# Designing a minibinder against an IS110 family transposase

Our target is an IS110 family transposase from Paenibacillus, possibly just one domain of the protein.

Target sequence: MSRISETTLVIGTDIAKHNHVARAFNYRGIEIDKRCLFQSDENGLLNLLMWIESIKQEHGLTDVLLGVETTGHYWLPLFHFLKQRARYRSRAGEPASCQEKQGT

The starting minibinder, 86 residues in three helices: PNYNIFAVLLIMSVAMNSKKILEEAKGLSKEEKEEVVKELEEVLSEATKFAEEVKNSGGPSSKELYSIMQEIVSTISSLIKEIKAQ

Here is the predicted structure of the unmutated complex.
């Protein structure tokens, strides 16, 4: 039972190679703010999280459902999809951030 | 630095969908709950490592992101505890 109520913020994410897109929807499925463009660096991830919080505050929303647009919102398929795409073969391994080309 | 976006989304989705996960867990057998807990503990481990990497990165956004990541870690930890208490 996944309950979407009038206080629920629904976030869909569309993941690309570098520039990802998040869109916000209310419980009726109506897009309710400008989309968020973000990259997977610290600033991009912070911007995504702050954008989510600002929409919650602006619209009086108290809970969030986060999904990837191609998987729907059922948690178990989403979990398996993200786990496979995260390439958890090396789960104790390096995050993408270790790919810095430029040294100090 | 760039992080693995799918790993980050996995961590975020578990934290943000935590109420839904908790409710869905109520319908699972003891064995199924144990497996879900095991998987969530892996996510908690990943979230904890990510938070530490952010803390130690020295980037201009690291302090604010770390603070949010601490809340995410706490949410996932509480979710695991609550499932175990069912």
């Amino acid at each position: 039972m996944s309950r979407i109520s009038e206080t629920t913020l629904v976030i869909g994410t569309d993941i690309a190679k570098h520039n990802h897109v998040a869109r916000a929807f209310n419980y009726r499925g109506i897009e309710i703010d400008k989309r968020c463009l973000f990259q997977s660096d610290e600033n991009g991830l912070l911007n995504l999280l702050m954008w989510i919080e600002s929409i919650k505050q602006e619209h009086g929303l108290t809970d969030v459902l986060l999904g990837v647009e191609t998987t729907g919102h059922y948690w178990l398929p989403l979990f398996h999809f993200l786990k496979q795409r995260a390439r958890y073969r090396s789960r104790a391994g390096e995050p993408a951030s270790c790919q810095e080309k430029q040294g100090t | 630095p760039n992080y693995n976006i799918f790993a980050v989304l996995l961590i975020m989705s578990v934290a943000m969908n935590s109420k839904k996960i908790l409710e869905e867990a109520k319908g699972l057998s003891k064995e199924e709950k144990e497996e879900v807990v095991k998987e969530l503990e892996e996510v908690l481990s990943e979230a904890t490592k990510f938070a530490e990497e952010v803390k130690n990165s020295g980037g201009p956004s690291s302090k604010e992101l770390y603070s949010i990541m601490q809340e995410i870690v706490s949410t996932i930890s509480s979710l695991i505890k609550e499932i175990k208490a069912q």

The site is largely hydrophobic. The binder's first helix lies against target I15, L45, L49, I52, L66 and F79, while the other helices reach polar residues such as target E42 and K83. Every complex we discuss is a model, and every binding outcome is calculated from such models rather than measured.

Each round makes substitutions in the binder and compares the result with the best design so far, the incumbent.

## 1. F6Y

We begin with F6Y, and predicted binding is essentially unchanged. In the first helix, tyrosine lies against target I15, R85 and A86, just as phenylalanine does. The ring is preserved and the added hydroxyl finds no hydrogen-bond partner, which may explain the tie. The starting design remains the incumbent.

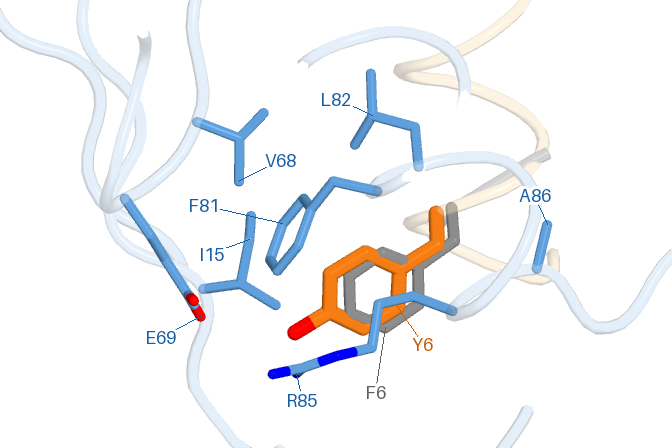
F6Y beside target I15, R85 and A86, with the old side chain in gray, the new one in orange and target residues in blue. Dashes in these pictures mark polar contacts in a single prediction; the discussion ignores those that don't recur across predictions.

## 2. L10W/V54Y/G59R

L10W/V54Y/G59R is strongly disfavored by the calculation. In the first helix, leucine 10 touches target F79, L82 and K83, whereas the bulkier tryptophan keeps only L82. Y54 in the second helix and R59 in the following loop engage target E42, the arginine through a salt bridge, but binder Y3 loses its hydrogen bond to that glutamate. The new contacts may come at the expense of better ones, though we cannot single out a substitution. None is kept.

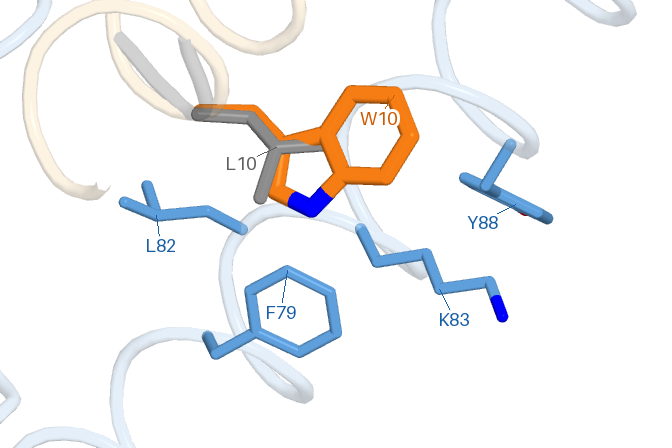
L10W with target F79, L82, K83 and Y88.

## 3. E24H

With E24H, the calculation shows no real preference. The glutamate, late in the first helix, only grazes target M1 and W75. Histidine rests its ring against W75, a reasonable aromatic pairing, but apparently too peripheral to matter here. We keep E24.

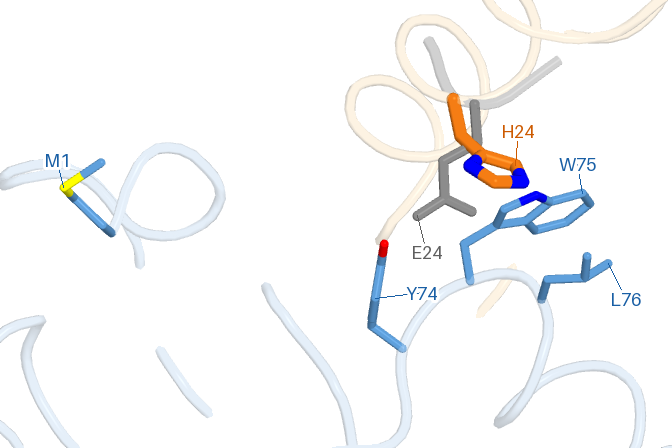
E24H near target M1, Y74, W75 and L76.

## 4. L9E/I21L/I68R

Next is L9E/I21L/I68R, for which predicted binding is much weaker. Originally, binder L9 meets target I15 and L82, I21 meets target W75, and I68, in the third helix, meets target L49. The variant cannot be placed reliably, so we have no new contacts to read. Putting charges at two hydrophobic contacts is a plausible cause, but the substitutions are not tested separately. The incumbent stands.

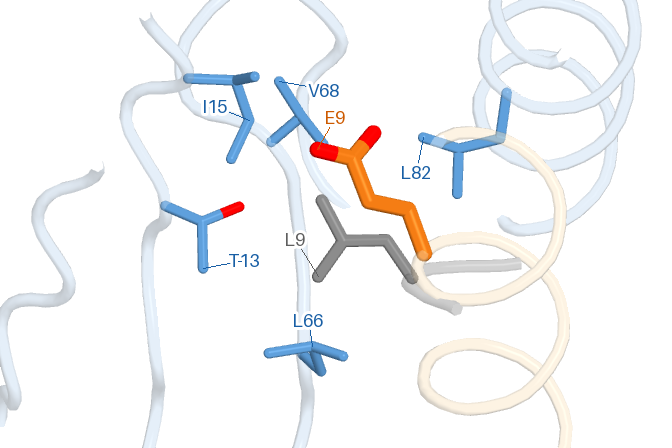
L9E, with the variant overlaid on the earlier pose, among target T13, I15, L66, V68 and L82.

## 5. V14P

The calculation strongly disfavors V14P. Valine 14 sits midway along the first helix, against target F79, and with proline there the model finds no dependable binding arrangement. Proline lacks the backbone NH that a helix needs for hydrogen bonding, so it probably distorts the main binding helix. Valine stays.

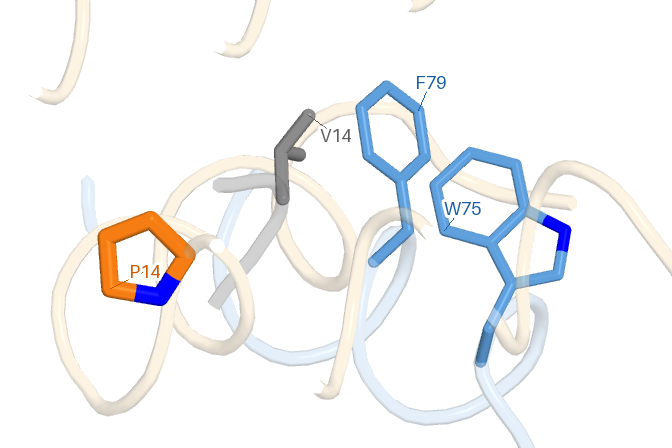
V14P, with the variant overlaid on the earlier pose, beside target W75 and F79.

## 6. V36A

V36A leaves predicted binding about where it was. This second-helix valine only brushes target W75, and alanine makes no consistent contact. In this pose there seems to be little to lose by trimming it, and we continue with the starting design.

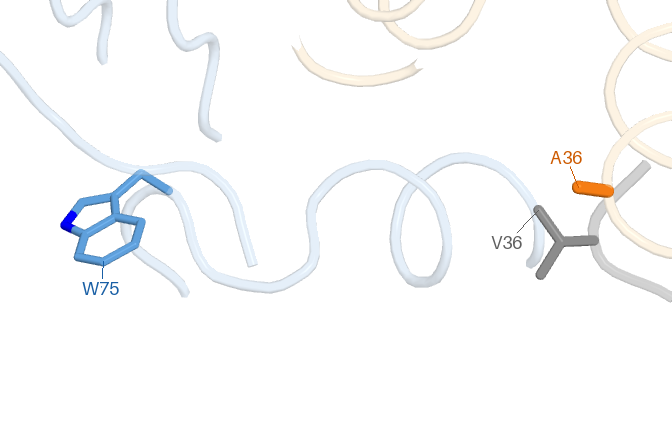
V36A near target W75.

## 7. M16F

For M16F, predicted binding is stronger. The first-helix methionine contacts target I52, V64 and L66. Phenylalanine retains I52 and V64, and the binder shifts: its L9 reaches target L66, and its N17 hydrogen-bonds to the backbone of target V64, while F6 leaves target R85 and A86. A broad, rigid ring may suit this aliphatic patch better than a flexible chain, although the repositioning could also contribute. M16F becomes the incumbent.

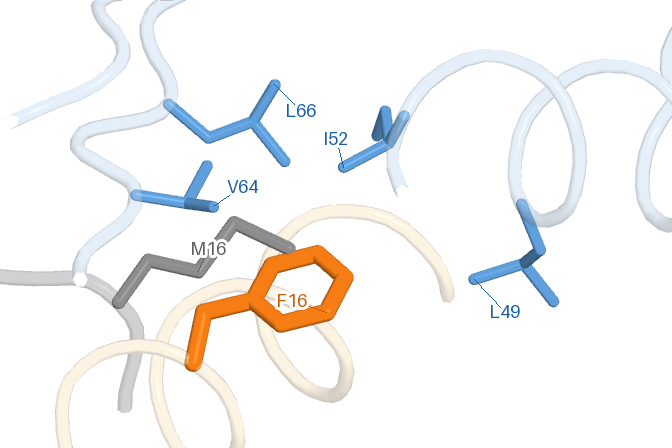
M16F among target L49, I52, V64 and L66.

## 8. L10F/F16M/S61N

L10F/F16M/S61N gives weaker predicted binding. Position 10, now facing target F81, keeps that contact, and methionine 16 touches target I52 and V64 as the ring does. In the third helix, N61 preserves serine's hydrogen bond to target N43 but trades target E42 for L46. The result fits a preference for F16, without proving it, since the other substitutions come along. We discard all three.

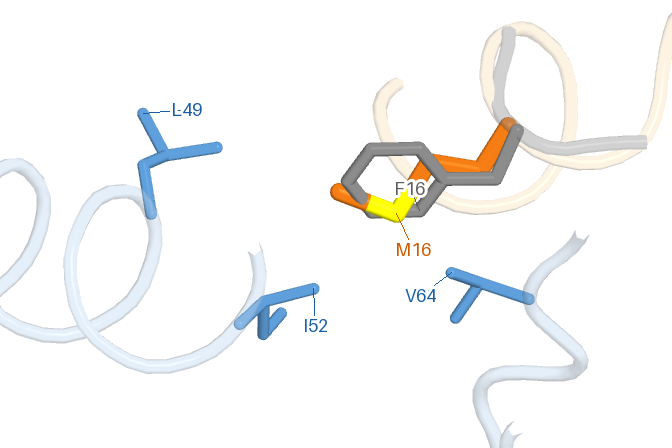
F16M with target L49, I52 and V64.

## 9. S61E

S61E is disfavored by the calculation. Serine touches target E42 and hydrogen-bonds to target N43; glutamate lies against target N43 and L46 without that bond. Binder N17 also loses its bond to the target V64 backbone. A negative charge so near target E42 may be unwelcome, and the incumbent keeps its serine.

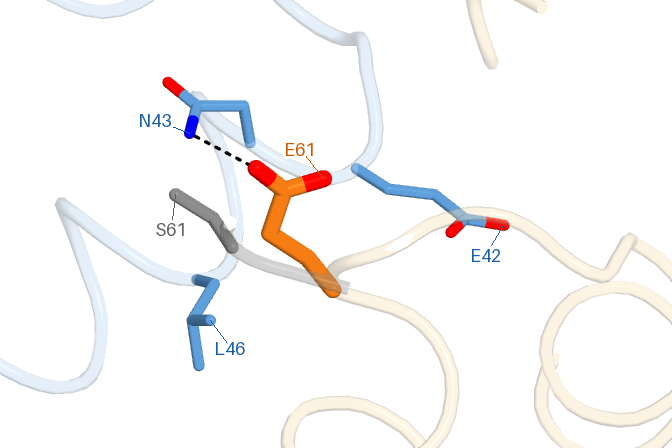
S61E beside target E42, N43 and L46.

## 10. F6Y/L10Q/K20V

With F6Y/L10Q/K20V, all in the first helix, predicted binding is much stronger. Phenylalanine 6 contacts target I15 and V68; tyrosine keeps I15 and hydrogen-bonds to target E69. Glutamine 10 retains leucine's contact with target F81 and adds a hydrogen bond to target R85. Valine 20 gives up lysine's salt bridge to target D63 and its bond to the target R3 backbone, settling against target L65 and P77.

The pose shifts again, seemingly matching polar tips to polar partners and valine to a hydrophobic patch. Remember that F6Y alone made no difference in the starting design, so we can credit only the combination. All three are carried into the new incumbent.

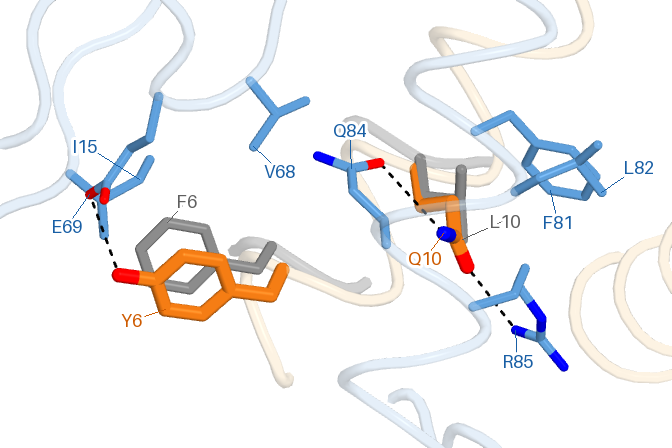
F6Y and L10Q with target I15, V68, E69, F81, L82, Q84 and R85.

## 11. A7S

A7S makes predicted binding much weaker. This first-helix alanine lightly touches target S97 and C98, and serine has no stable contact. Nearby, binder Y6 loses target E69, and binder V14 loses target F81. The contacts at position 7 hardly explain so large an effect; serine's lower helix propensity is one possibility. We keep alanine.

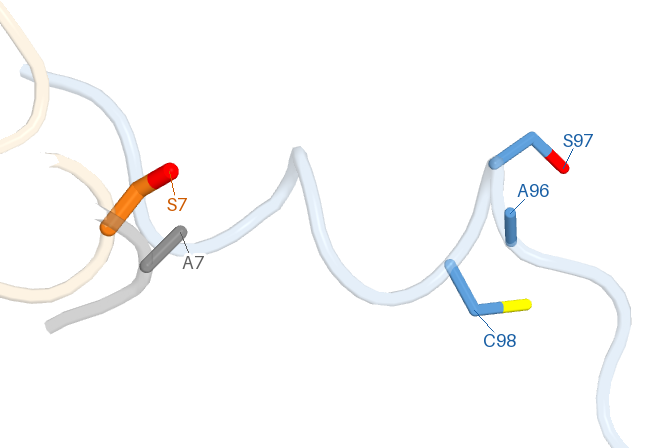
A7S near target A96, S97 and C98.

## 12. Y6K/V8L/E24Q

The first-helix trio Y6K/V8L/E24Q is heavily disfavored by the calculation. Lysine 6 keeps target I15 but loses target E69, despite its complementary charge. Leucine 8 holds target L45 and loses C98. Glutamate 24 lies along target L76, P77 and L78 and hydrogen-bonds to the L78 backbone, whereas glutamine touches only target F79. Any of these losses could matter, and the incumbent is unchanged.

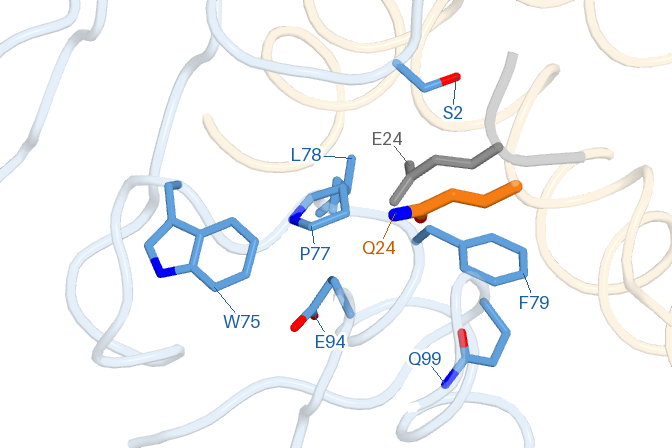
E24Q with target S2, W75, P77, L78, F79, E94 and Q99.

## 13. E39W

Predicted binding is weaker with E39W. In the second helix, E39 rests against target F81 and forms salt bridges with target R85 and R89. Tryptophan makes no lasting contact, the binder moves, and its Y6 parts from target E69. The acid probably helps hold the pose by pairing with the arginines, so E39 stays.

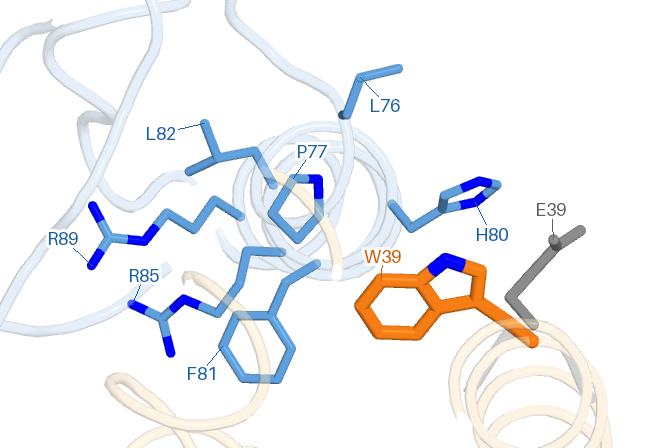
E39W with target L76, P77, H80, F81, L82, R85 and R89.

## 14. P1H/M12I/L40W

For P1H/M12I/L40W, predicted binding is far weaker. The N-terminal residue stays at the fringe of target S40, D41 and E42. In the first helix, methionine 12 spans target L45 and L49, while the shorter, branched isoleucine reaches only L49. In the second, W40 exchanges leucine's contact with target F81 for L78. The pose changes and binder Y6 loses target E69. Poorer hydrophobic fit is plausible, but we cannot apportion the blame. Nothing is carried forward.

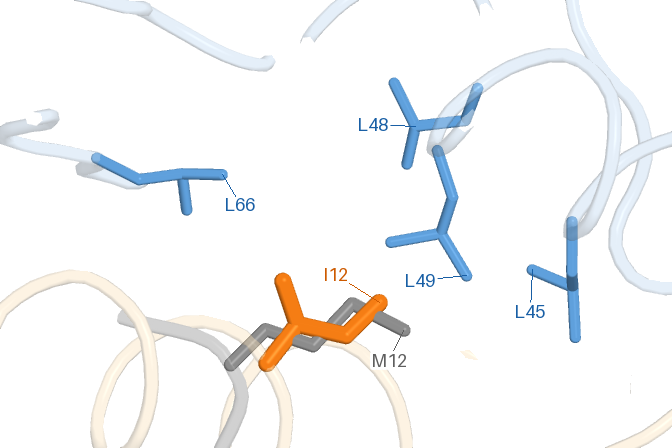
M12I among target L45, L48, L49 and L66.

## 15. L28Q/E39S/S57A

The calculation strongly disfavors L28Q/E39S/S57A. Loop residue 28 goes from grazing target L78 to contacting target F79 and hydrogen-bonding to K83. Serine 39 replaces the salt bridges with hydrogen bonds to the backbone of target L82 and A86. At the end of the second helix, alanine 57 cannot make serine's hydrogen bond to target E42. The new bonds apparently do not compensate for the lost ones, though the individual effects are unresolved. The incumbent holds.

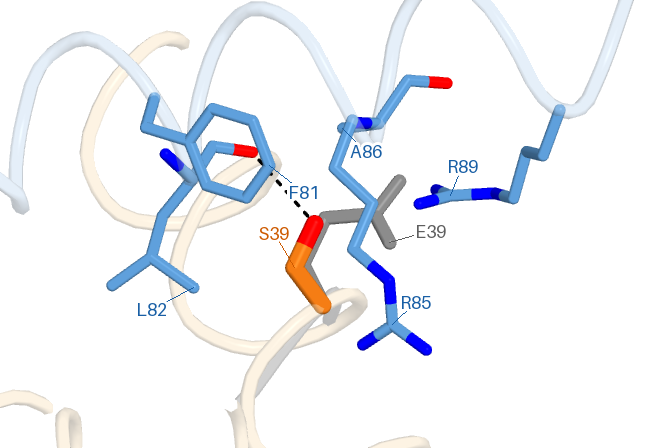
E39S with target F81, L82, R85, A86 and R89.

## 16. E39Q

E39Q yields much weaker predicted binding. Glutamine is nearly glutamate's shape, without the charge. It still touches target F81, but the salt bridges to target R85 and R89 disappear, the pose shifts, and binder Y6 loses target E69. This is our cleanest indication that the charge itself matters, and we retain glutamate.

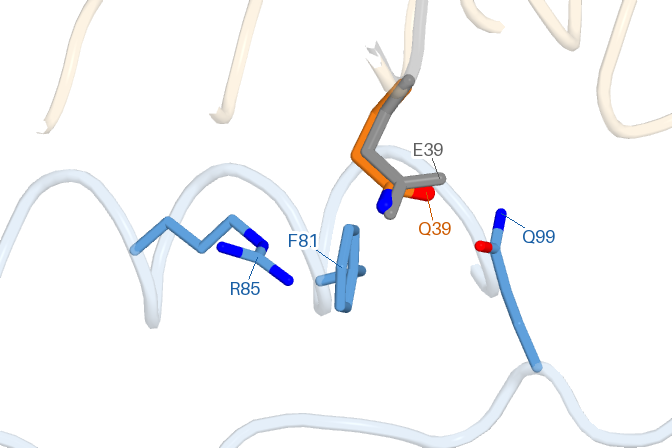
E39Q, with the old binder overlaid on the new pose, beside target F81, R85 and Q99.

## 17. V43Y

V43Y is strongly disfavored by the calculation. This second-helix valine fits against target F81 and R85, while tyrosine keeps only F81. Binder Q10 also loses both its contact with F81 and its hydrogen bond to R85. The large ring probably crowds a closely fitted junction. Valine is kept.

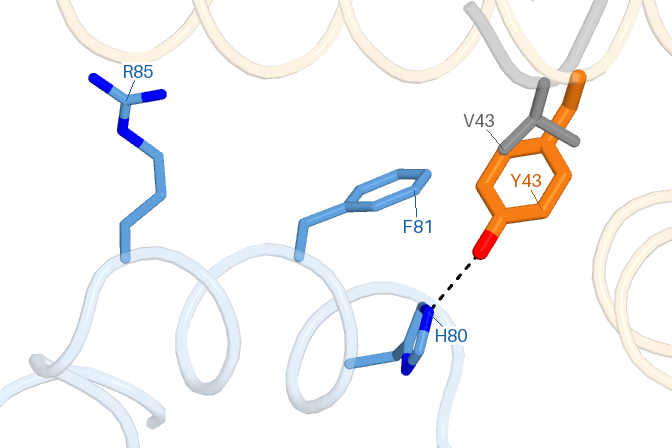
V43Y beside target H80, F81 and R85.

## 18. E39M

With E39M, predicted binding is much weaker. Methionine leaves target F81, R85 and R89 for target L78, and the binder shifts, separating its Y6 from target E69. As with the other replacements here, the likely problem is the missing negative charge, which a hydrophobic contact does not make up for. The incumbent stays.

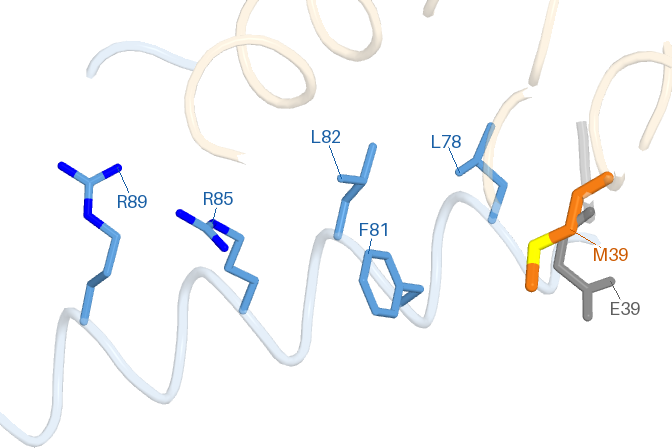
E39M with target L78, F81, L82, R85 and R89.

## What this target wants from a binder

The overall best is the round 10 design, carrying F6Y/L10Q/M16F/K20V. Its predicted binding is much stronger than that of the start, and its interface is modelled with confidence.

Final sequence: PNYNIYAVLQIMSVAFNSKVILEEAKGLSKEEKEEVVKELEEVLSEATKFAEEVKNSGGPSSKELYSIMQEIVSTISSLIKEIKAQ

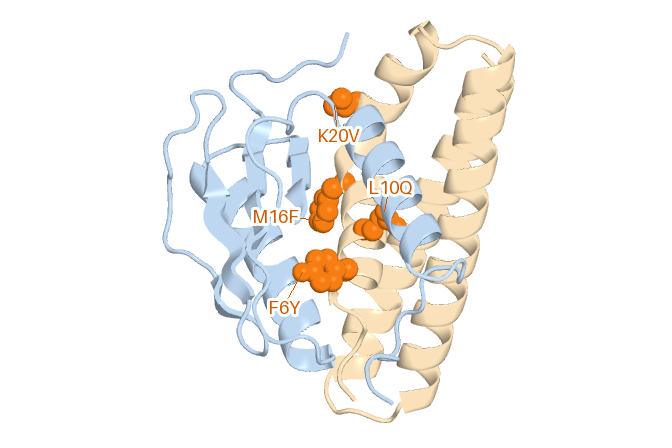
The whole final complex, with the target in pale blue, the binder in pale orange and side chains that differ from the start as orange spheres.

The predictions favor an unbroken first helix with a hydrophobic face. Binder L9 meets target T13, I15 and V68; M12 spans target L45 and L49; and V20 covers target L65 and P77. At position 16, an aromatic ring is preferred to methionine against target L49, I52, V64 and L66.

Around that face, the favored design places polar groups beside specific partners: binder Y6 with target E69, Q10 with target R85, and Y3 and S57 with target E42. The evidence for Y6, Q10 and V20 supports them as a set. On the second helix, the clearest preference is for glutamate at 39, facing target R85 and R89, with a compact valine at 43 against target F81.

The calculations argue against neutralizing position 39, and against proline at 14, serine at 7, tyrosine at 43 and glutamate at 61. Less directly, they caution against charges at hydrophobic contacts. Above all, they favor substitutions that preserve their neighbors' interactions, since a new contact often comes with losses elsewhere in the interface.